Biochemist: The target is an acyl-CoA thioesterase from Bacteroidota, possibly a single domain of it, and the binder is a 64-residue minibinder.

Target: MKILYKPEIRFADIDSYGIVHNANFLIYFEQSRIRLFKEIAGGWDWSESGVLVARQEVNYKHPVRLGDELEIEVWVENLGRKSITCAYKAYISKGGEQILCAESSTVIVCYNNKSGNTIEVPGVWKTAIESLKLIRNSEHY

Starting binder: GEKETVQGPIRVIERTDKNGKPYRVLILQAPKDPDAIEDPEDGKYFSTPQAFRKAAAQLKKLMQ

The two are predicted to dock like this:
């Protein structure tokens, strides 16, 4: 299964150089991750437990401008005992060609809001990740 | 060789790929906690989504 997100690039997202500011990619990746988790954890009670970010890494490879058709693919790169590593590739399409604009990863840790402790990745999430075939090795790129 | 800028949880590294093309690497890492568990999966994390977004918002000043 592929999880795709096409962010709406707004004029407010553009920096003084005419380019989508690097910080706004973090918002786009967050929105991609939310869509991934709609598939993994639909109906989950986020008020009791959820995820927190431990690390975000982004490699910015090509600028994105207003009017570009930006598309982000997100998947699970690694499933740990208490953590999930999400991976992303961001592309624009110009003249029928895809250009890789950014690569990213997010390490998230499962967390119980009431206990204040990290918890194991819920079994229902693991089952969904496996059944939807969302785990991929980034070496295929 | 690599140029690196560090401010709190934000690390920006300017690198060159194997073809000589420049690119930037952003790393947002939760601060070290002296009570953190050594297991990487139990390691440090941003304590709330707002803490992560606050760190991300500071990026605009750093990567002008």
């Amino acid at each position: 299964m592929k999880i795709l997100y096409k962010p709406e690039i707004r004029f407010a997202d553009i920096d003084s150089y005419g380019i989508v500011h690097n910080a706004n990619f973090l918002i786009y990746f967050e929105q991609s991750r939310i869509r991934l988790f709609k598939e993994i954890a639909g109906g989950w009670d986020w008020s009791e437990s959820g995820v927190l970010v431990a690390r975000q890494e982004v490699n910015y490879k090509h600028p994105v401008r207003l009017g570009d058709e930006l598309e982000i693919e997100v998947w699970v790169e690694n499933l740990g005992r208490k953590s999930i590593t999400c991976a992303y590739k961001a592309y624009i399409s110009k003249g029928g060609e895809q250009i890789l604009c950014a690569e990213s990863s997010t390490v998230i840790v499962c967390y119980n809001n009431k206990s204040g402790n990290t918890i194991e990745v819920p079994g229902v999430w693991k089952t969904a990740i496996e059944s939807l075939k969302l785990i991929r090795n980034s070496e295929h790129y | 060789g690599e140029k690196e800028t560090v401010q709190g949880p934000i690390r920006v590294i300017e690198r060159t790929d194997k073809n000589g093309k420049p690119y930037r690497v952003l790393i947002l890492q939760a601060p070290k906690d002296p009570d953190a568990i050594e297991d990487p999966e139990d390691g440090k994390y941003f304590s709330t989504p707002q803490a992560f977004r606050k760190a991300a918002a500071q990026l605009k000043k750093l990567m002008q």

Where is the site?

Structural biologist: Mainly along the target's strand residues V51 to Y60, which pair with binder strands 3 and 5. The binder's helix lies against target A23 and E30 nearby. All structures and binding effects here are computed and would need experiments to confirm them.

Biochemist: Binder Y23, in strand 3, grazes target Y60 and K61. Is Y23->F neutral for binding?

Structural biologist: Yes, it is predicted neutral, so tyrosine stays. Phenylalanine only brushes those residues and target N59, suggesting the hydroxyl contributes little.

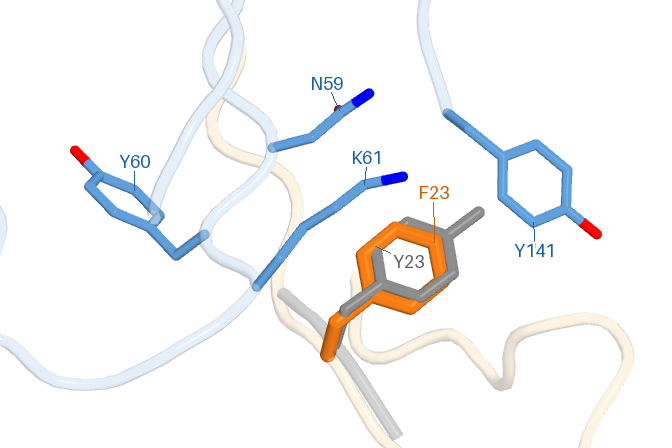
Y23->F near target N59, Y60 and K61, with the old side chain gray, the new one orange and target residues blue. In every panel, a dashed line is a polar contact in that particular model; the text follows the consensus of the predictions, so the two can differ.

Biochemist: Binder L26, in strand 3, rests against target L26, V58 and Y60 and pairs backbones with V58. What affinity change is expected for L26->E?

Structural biologist: A large predicted decrease. No reliable pose emerges, probably because burying a charge in this hydrophobic patch is costly.

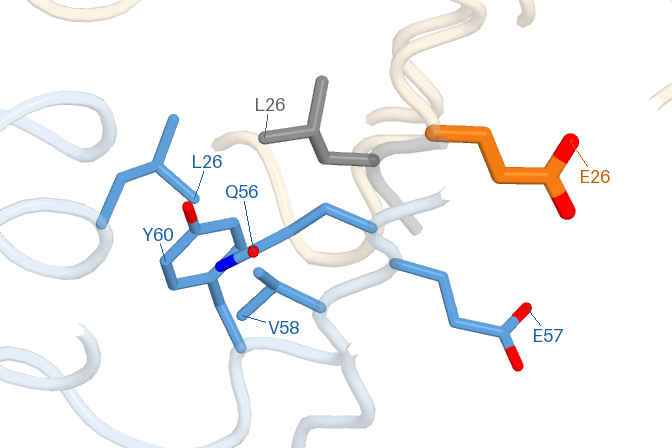
Binder L26->E near target L26, V58 and Y60.

Biochemist: Binder loop residue A30 skims target A54. Would A30->E make the complex more or less stable?

Structural biologist: About equally stable, as modelled, so alanine stays. Glutamate just reaches target R55. Binder P31 and P34 gain contacts while binder Q29 and D42 lose some, perhaps balancing out.

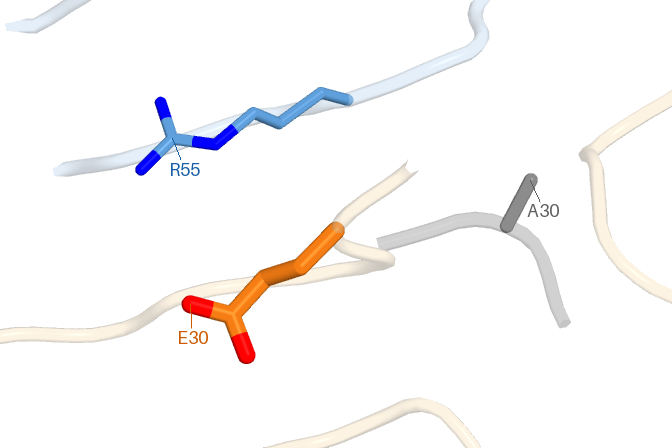
A30->E near target R55, with the old binder overlaid on the new pose.

Biochemist: Binder F46, in strand 5, touches target V53 and pairs with its backbone. Does F46->Y reduce binding?

Structural biologist: Yes, predicted binding falls. The pose is uncertain, so contacts cannot explain why.

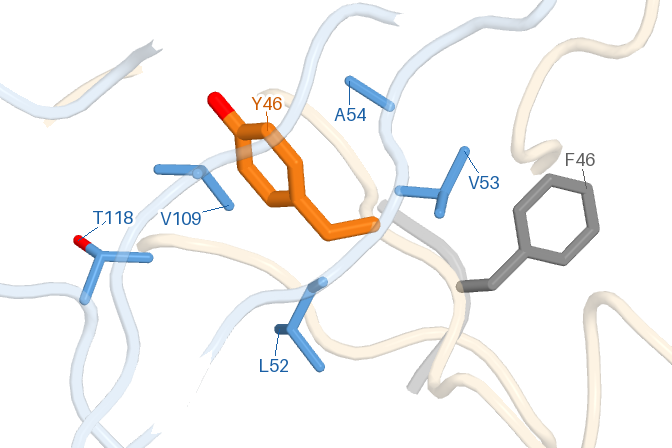
F46->Y near target L52, V53 and A54.

Biochemist: Its neighbor Y45 lies against target L52, A54, Y111 and T118. Is Y45->W neutral?

Structural biologist: Yes, by prediction, and it is not kept. Tryptophan covers the same residues, and binder A30 gains contact with target A54. Either ring seems adequate.

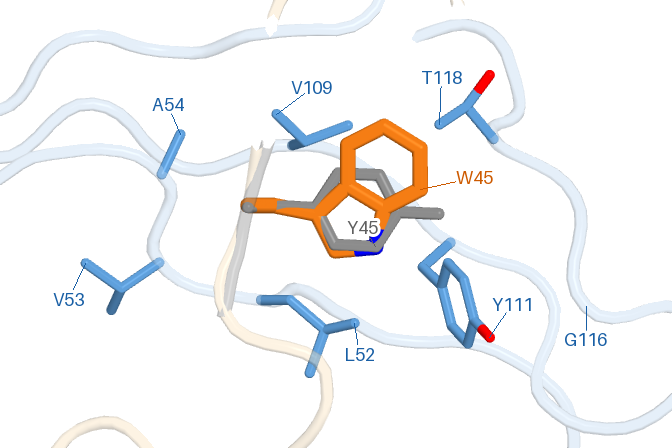
Y45->W near target L52, A54, Y111 and T118.

Biochemist: Back at binder L26, on target L26, V58 and Y60, what is expected for L26->D?

Structural biologist: A large drop in computed affinity, with no dependable pose. Like glutamate, aspartate probably suits this greasy surface poorly.

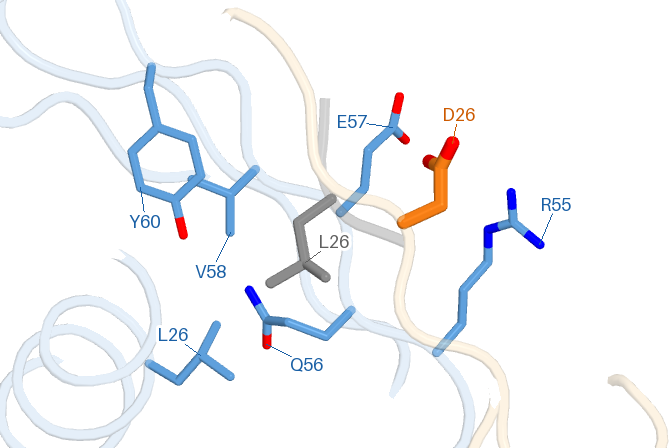
Binder L26->D near target L26, V58 and Y60.

Biochemist: Binder S47, in strand 5, hardly reaches target L52. Would S47->F leave the complex more or less stable?

Structural biologist: Far more stable in the prediction, making this the best design so far. Phenylalanine covers target V53 and A54 and pairs backbones with V53. Binder F46 gains target A54 and binder L59 gains target L26, though binder D42 and Y45 lose contacts. Burying more hydrophobic surface probably drives the gain.

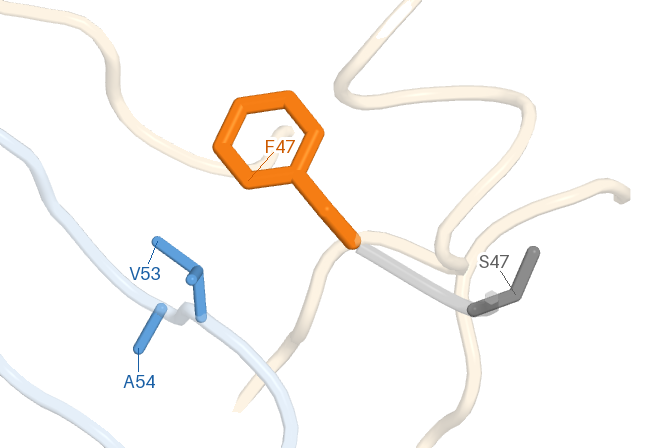
S47->F near target V53 and A54, with the old binder overlaid on the new pose.

Biochemist: In that design, binder L28 in strand 3 touches target Q56 and pairs with its backbone. Does L28->Y reduce binding?

Structural biologist: Yes, predicted binding falls sharply. There is no trustworthy pose; tyrosine may be too bulky and polar here.

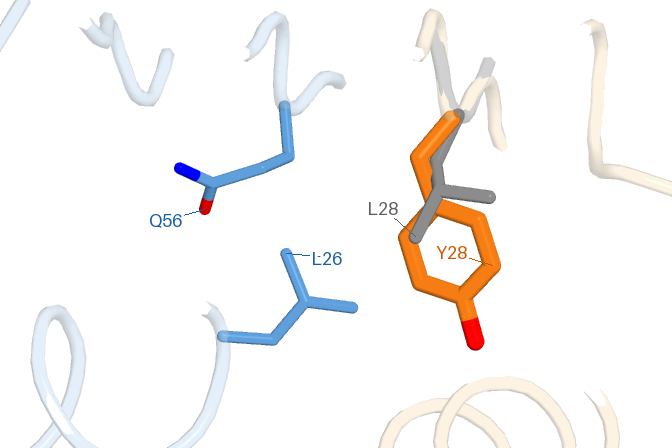
L28->Y near target L26 and Q56.

Biochemist: Binder R24, on the same strand, pairs backbones with target Y60. Is R24->Y neutral?

Structural biologist: No, it is predicted to be detrimental. Tyrosine keeps the pairing and leans on target Y60, but binder M63 loses its contact there, possibly a poor trade.

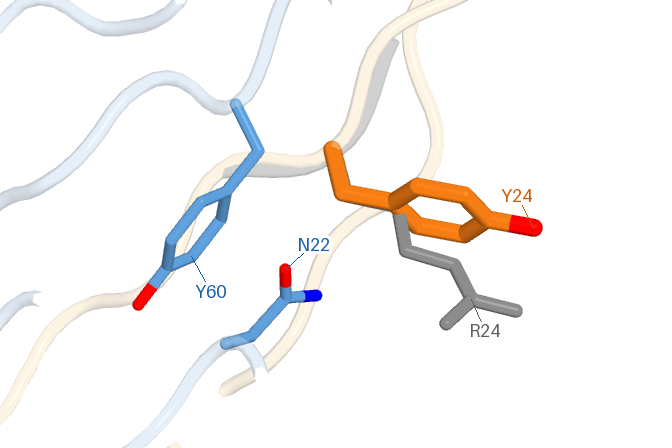
R24->Y near target N22 and Y60.

Biochemist: Binder L26 still contacts target L26, V58 and Y60. How should affinity change with L26->W?

Structural biologist: A large decrease is expected. Backbone pairing survives, but the ring rests only on target Y60, and binder L28 and L59 lose contacts. Tryptophan is probably too large to seat properly.

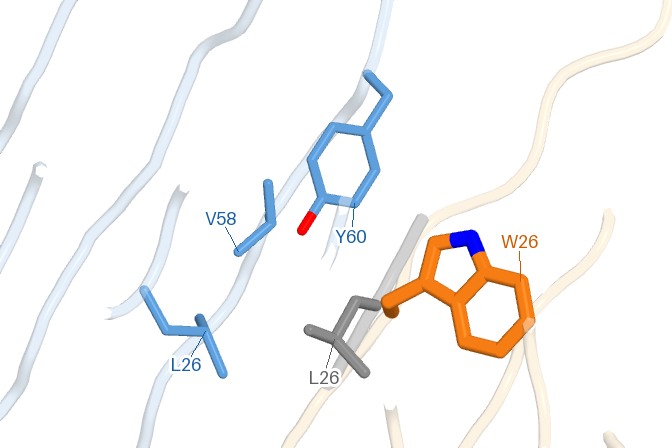
Binder L26->W near target L26, V58 and Y60.

Biochemist: Binder R53, in the helix, now only grazes target E30. Would R53->K make the complex more or less stable?

Structural biologist: About equally stable, as computed, so arginine stays. Lysine makes no lasting contact, but there seems little to lose in this design.

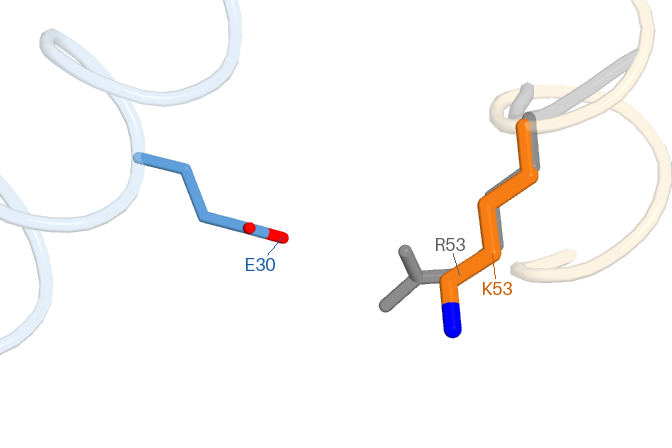
R53->K near target E30.

Biochemist: Binder L28 sits against target Q56. Does L28->F reduce binding?

Structural biologist: Yes, modelled binding weakens. Phenylalanine keeps the pairing and adds target L26, and binder K60 gains a hydrogen bond to target H21, while binder P49 loses target L52. These contacts do not clearly explain the decline.

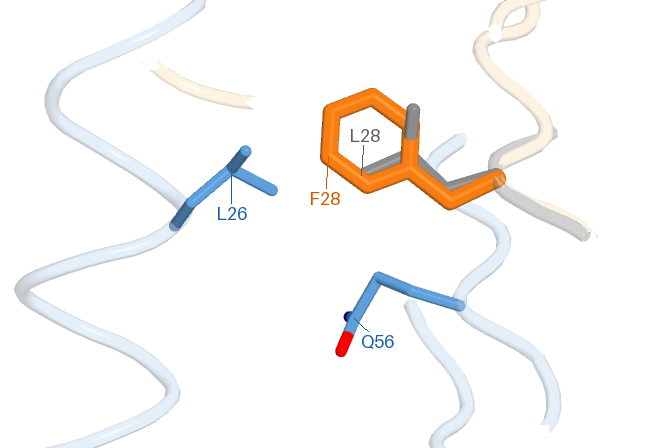
L28->F near target L26 and Q56.

Biochemist: Is L28->P, at that same position paired with target Q56, neutral?

Structural biologist: No, it is predicted to be highly detrimental, and the pose is unreliable. Proline lacks a backbone amide hydrogen and probably disrupts strand pairing.

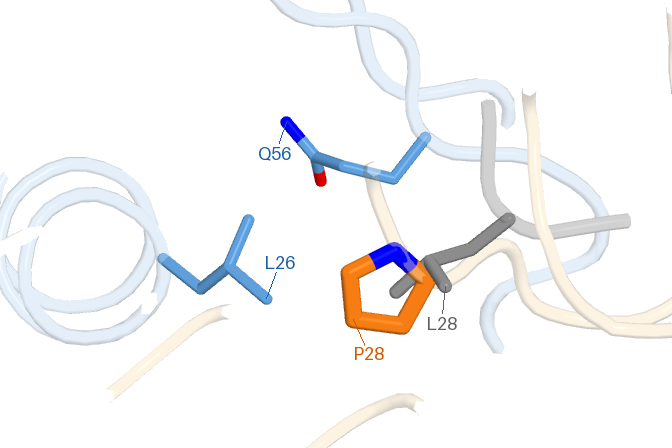
L28->P near target L26 and Q56, with the variant overlaid on the earlier pose.

Biochemist: Binder L59, in the helix, contacts target A23 and L26. What affinity change is expected for L59->A?

Structural biologist: A predicted increase, so this becomes the best design so far. Alanine has no steady target contact, and binder L26 and L28 lose some packing, while binder D42 regains target K82. The contacts do not explain the gain; a smaller residue might relieve crowding.

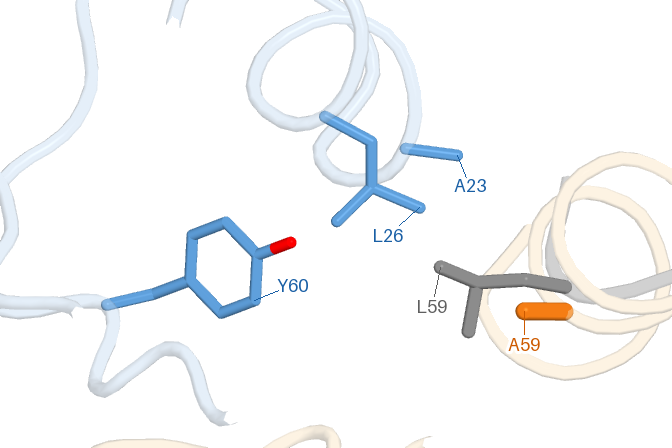
L59->A near target A23, L26 and Y60.

Biochemist: Further along the helix, binder M63 rests on target N22 and Y60. Would M63->H give a more or less stable complex?

Structural biologist: Less stable, as modelled. Histidine touches and hydrogen-bonds to target N22 but leaves Y60, and binder E41 takes over from D42 at target K82. Flexible methionine probably fits against the aromatic ring better.

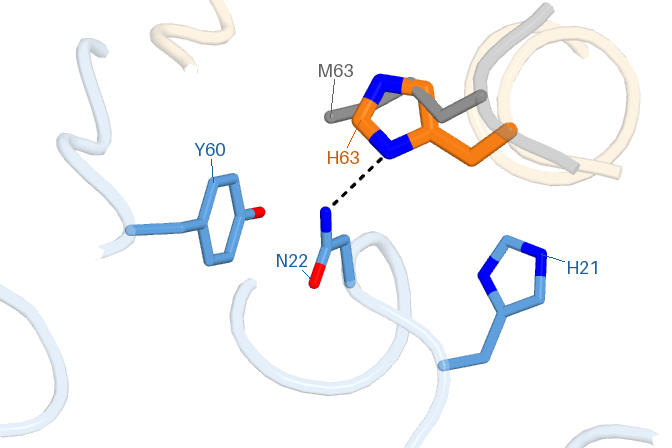
M63->H near target H21, N22 and Y60.

Biochemist: Binder V25 touches target E57; binder F46, target L52, A54 and T118; and binder F47, target V53 and A54. Does a step combining V25->T, F46->Y and F47->W reduce binding?

Structural biologist: No, predicted binding increases, giving the best design so far. Threonine adds a hydrogen bond to target N59, tyrosine adds target V109, and tryptophan keeps target V53 but loses A54. Binder I37 gains target L52, and binder E41 and R53 form salt bridges with target K82 and E30, respectively. No single replacement can take the credit, and F46->Y alone is unfavorable in the starting design.

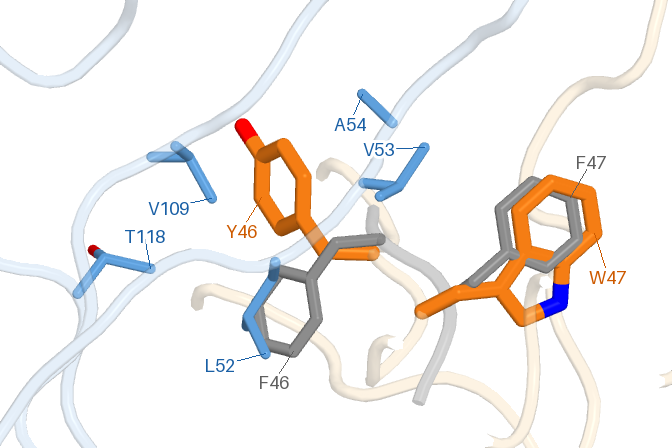
F46->Y and F47->W near target L52, V53, A54, V109 and T118.

Biochemist: Binder loop residue P31 has no lasting target contact. Is P31->E neutral?

Structural biologist: Yes, it is predicted neutral, and proline stays. Glutamate finds no steady partner either, which may be why, although binder Q29 loses its hydrogen bond to target A54.

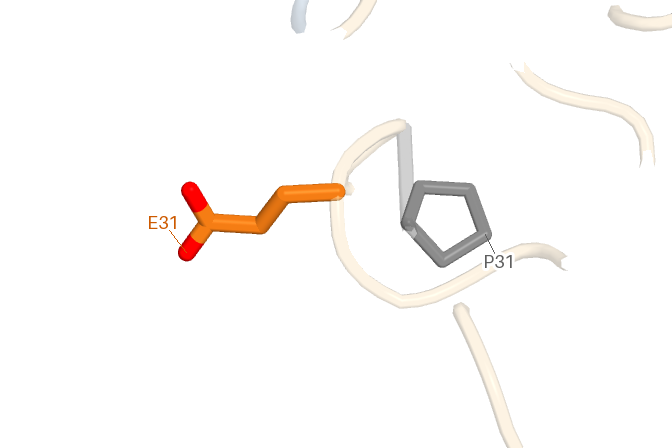
P31->E, with no target residue near enough to draw.

Biochemist: Binder R53 now forms a salt bridge with target E30. What is expected for R53->A?

Structural biologist: A decrease in computed affinity. Alanine loses the bridge and binder A56 leaves target L26, although binder W47 and P49 gain contacts. The charge pair probably helps once formed.

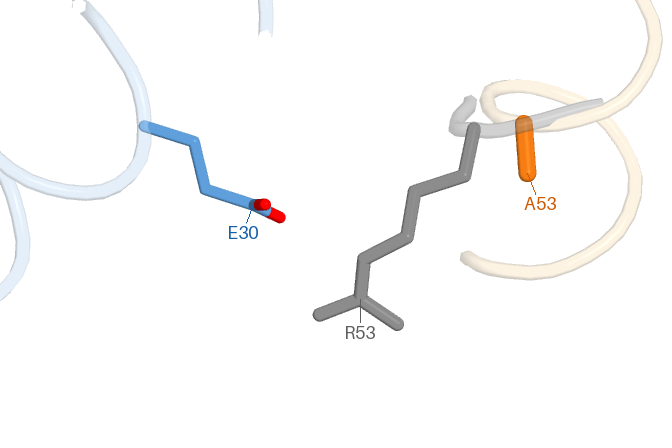
R53->A near target E30.

Biochemist: Binder I37, in strand 4, lies against target L52 and Y111. Would I37->A make the complex more or less stable?

Structural biologist: Less stable, by prediction. Alanine reaches neither, and among other shifts, binder D39 and E41 lose polar links to target T118 and K82. Isoleucine probably anchors this flank.

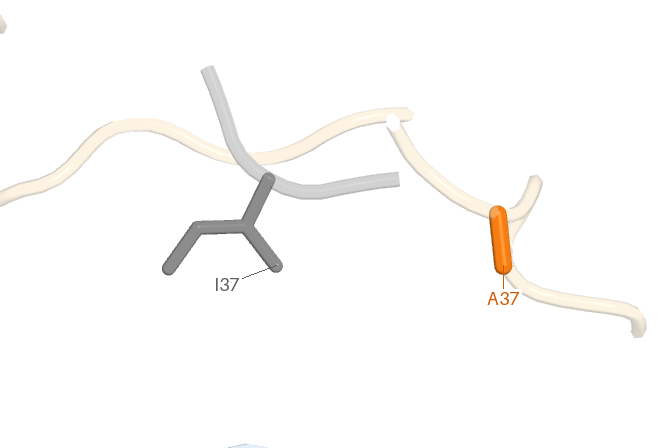
I37->A, with the old binder overlaid on the new pose and no target residue near enough to draw.

Biochemist: Which design ranks best overall?

Structural biologist: The one carrying V25->T, F46->Y, S47->W and L59->A. It is predicted to bind far better than the start, with a confidently modelled interface.

Its sequence: GEKETVQGPIRVIERTDKNGKPYRTLILQAPKDPDAIEDPEDGKYYWTPQAFRKAAAQAKKLMQ

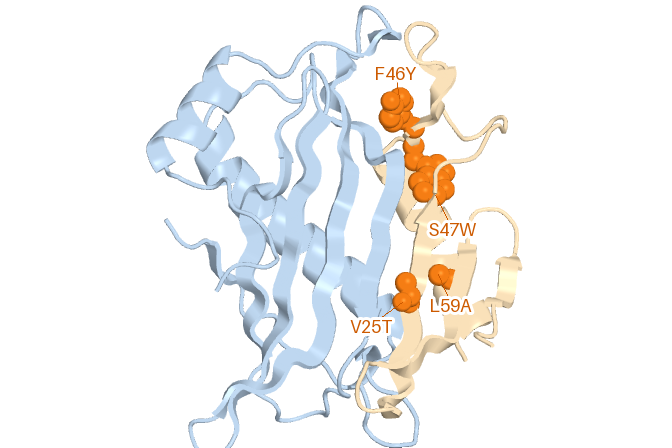
The final complex, with the target pale blue, the binder pale orange and side chains that differ from the start as orange spheres.

Biochemist: What does this target want from a binder?

Structural biologist: The predictions favor backbone pairing from binder positions 24, 26, 28 and 47 to target Y60, V58, Q56 and V53. They prefer leucine at binder 26 and 28, with aromatics at 46 and 47 and isoleucine at 37 covering the hydrophobic stretch from target L52 to A54. On the binder's helix, they favor arginine at 53 facing target E30, small alanine at 59 and methionine at 63. Binder positions 23, 30, 31 and 45 tolerate the replacements tried. The predictions argue against acids or tryptophan at binder 26, aromatics or proline at 28, tyrosine at 24, histidine at 63, and trimming 37 or 53 to alanine.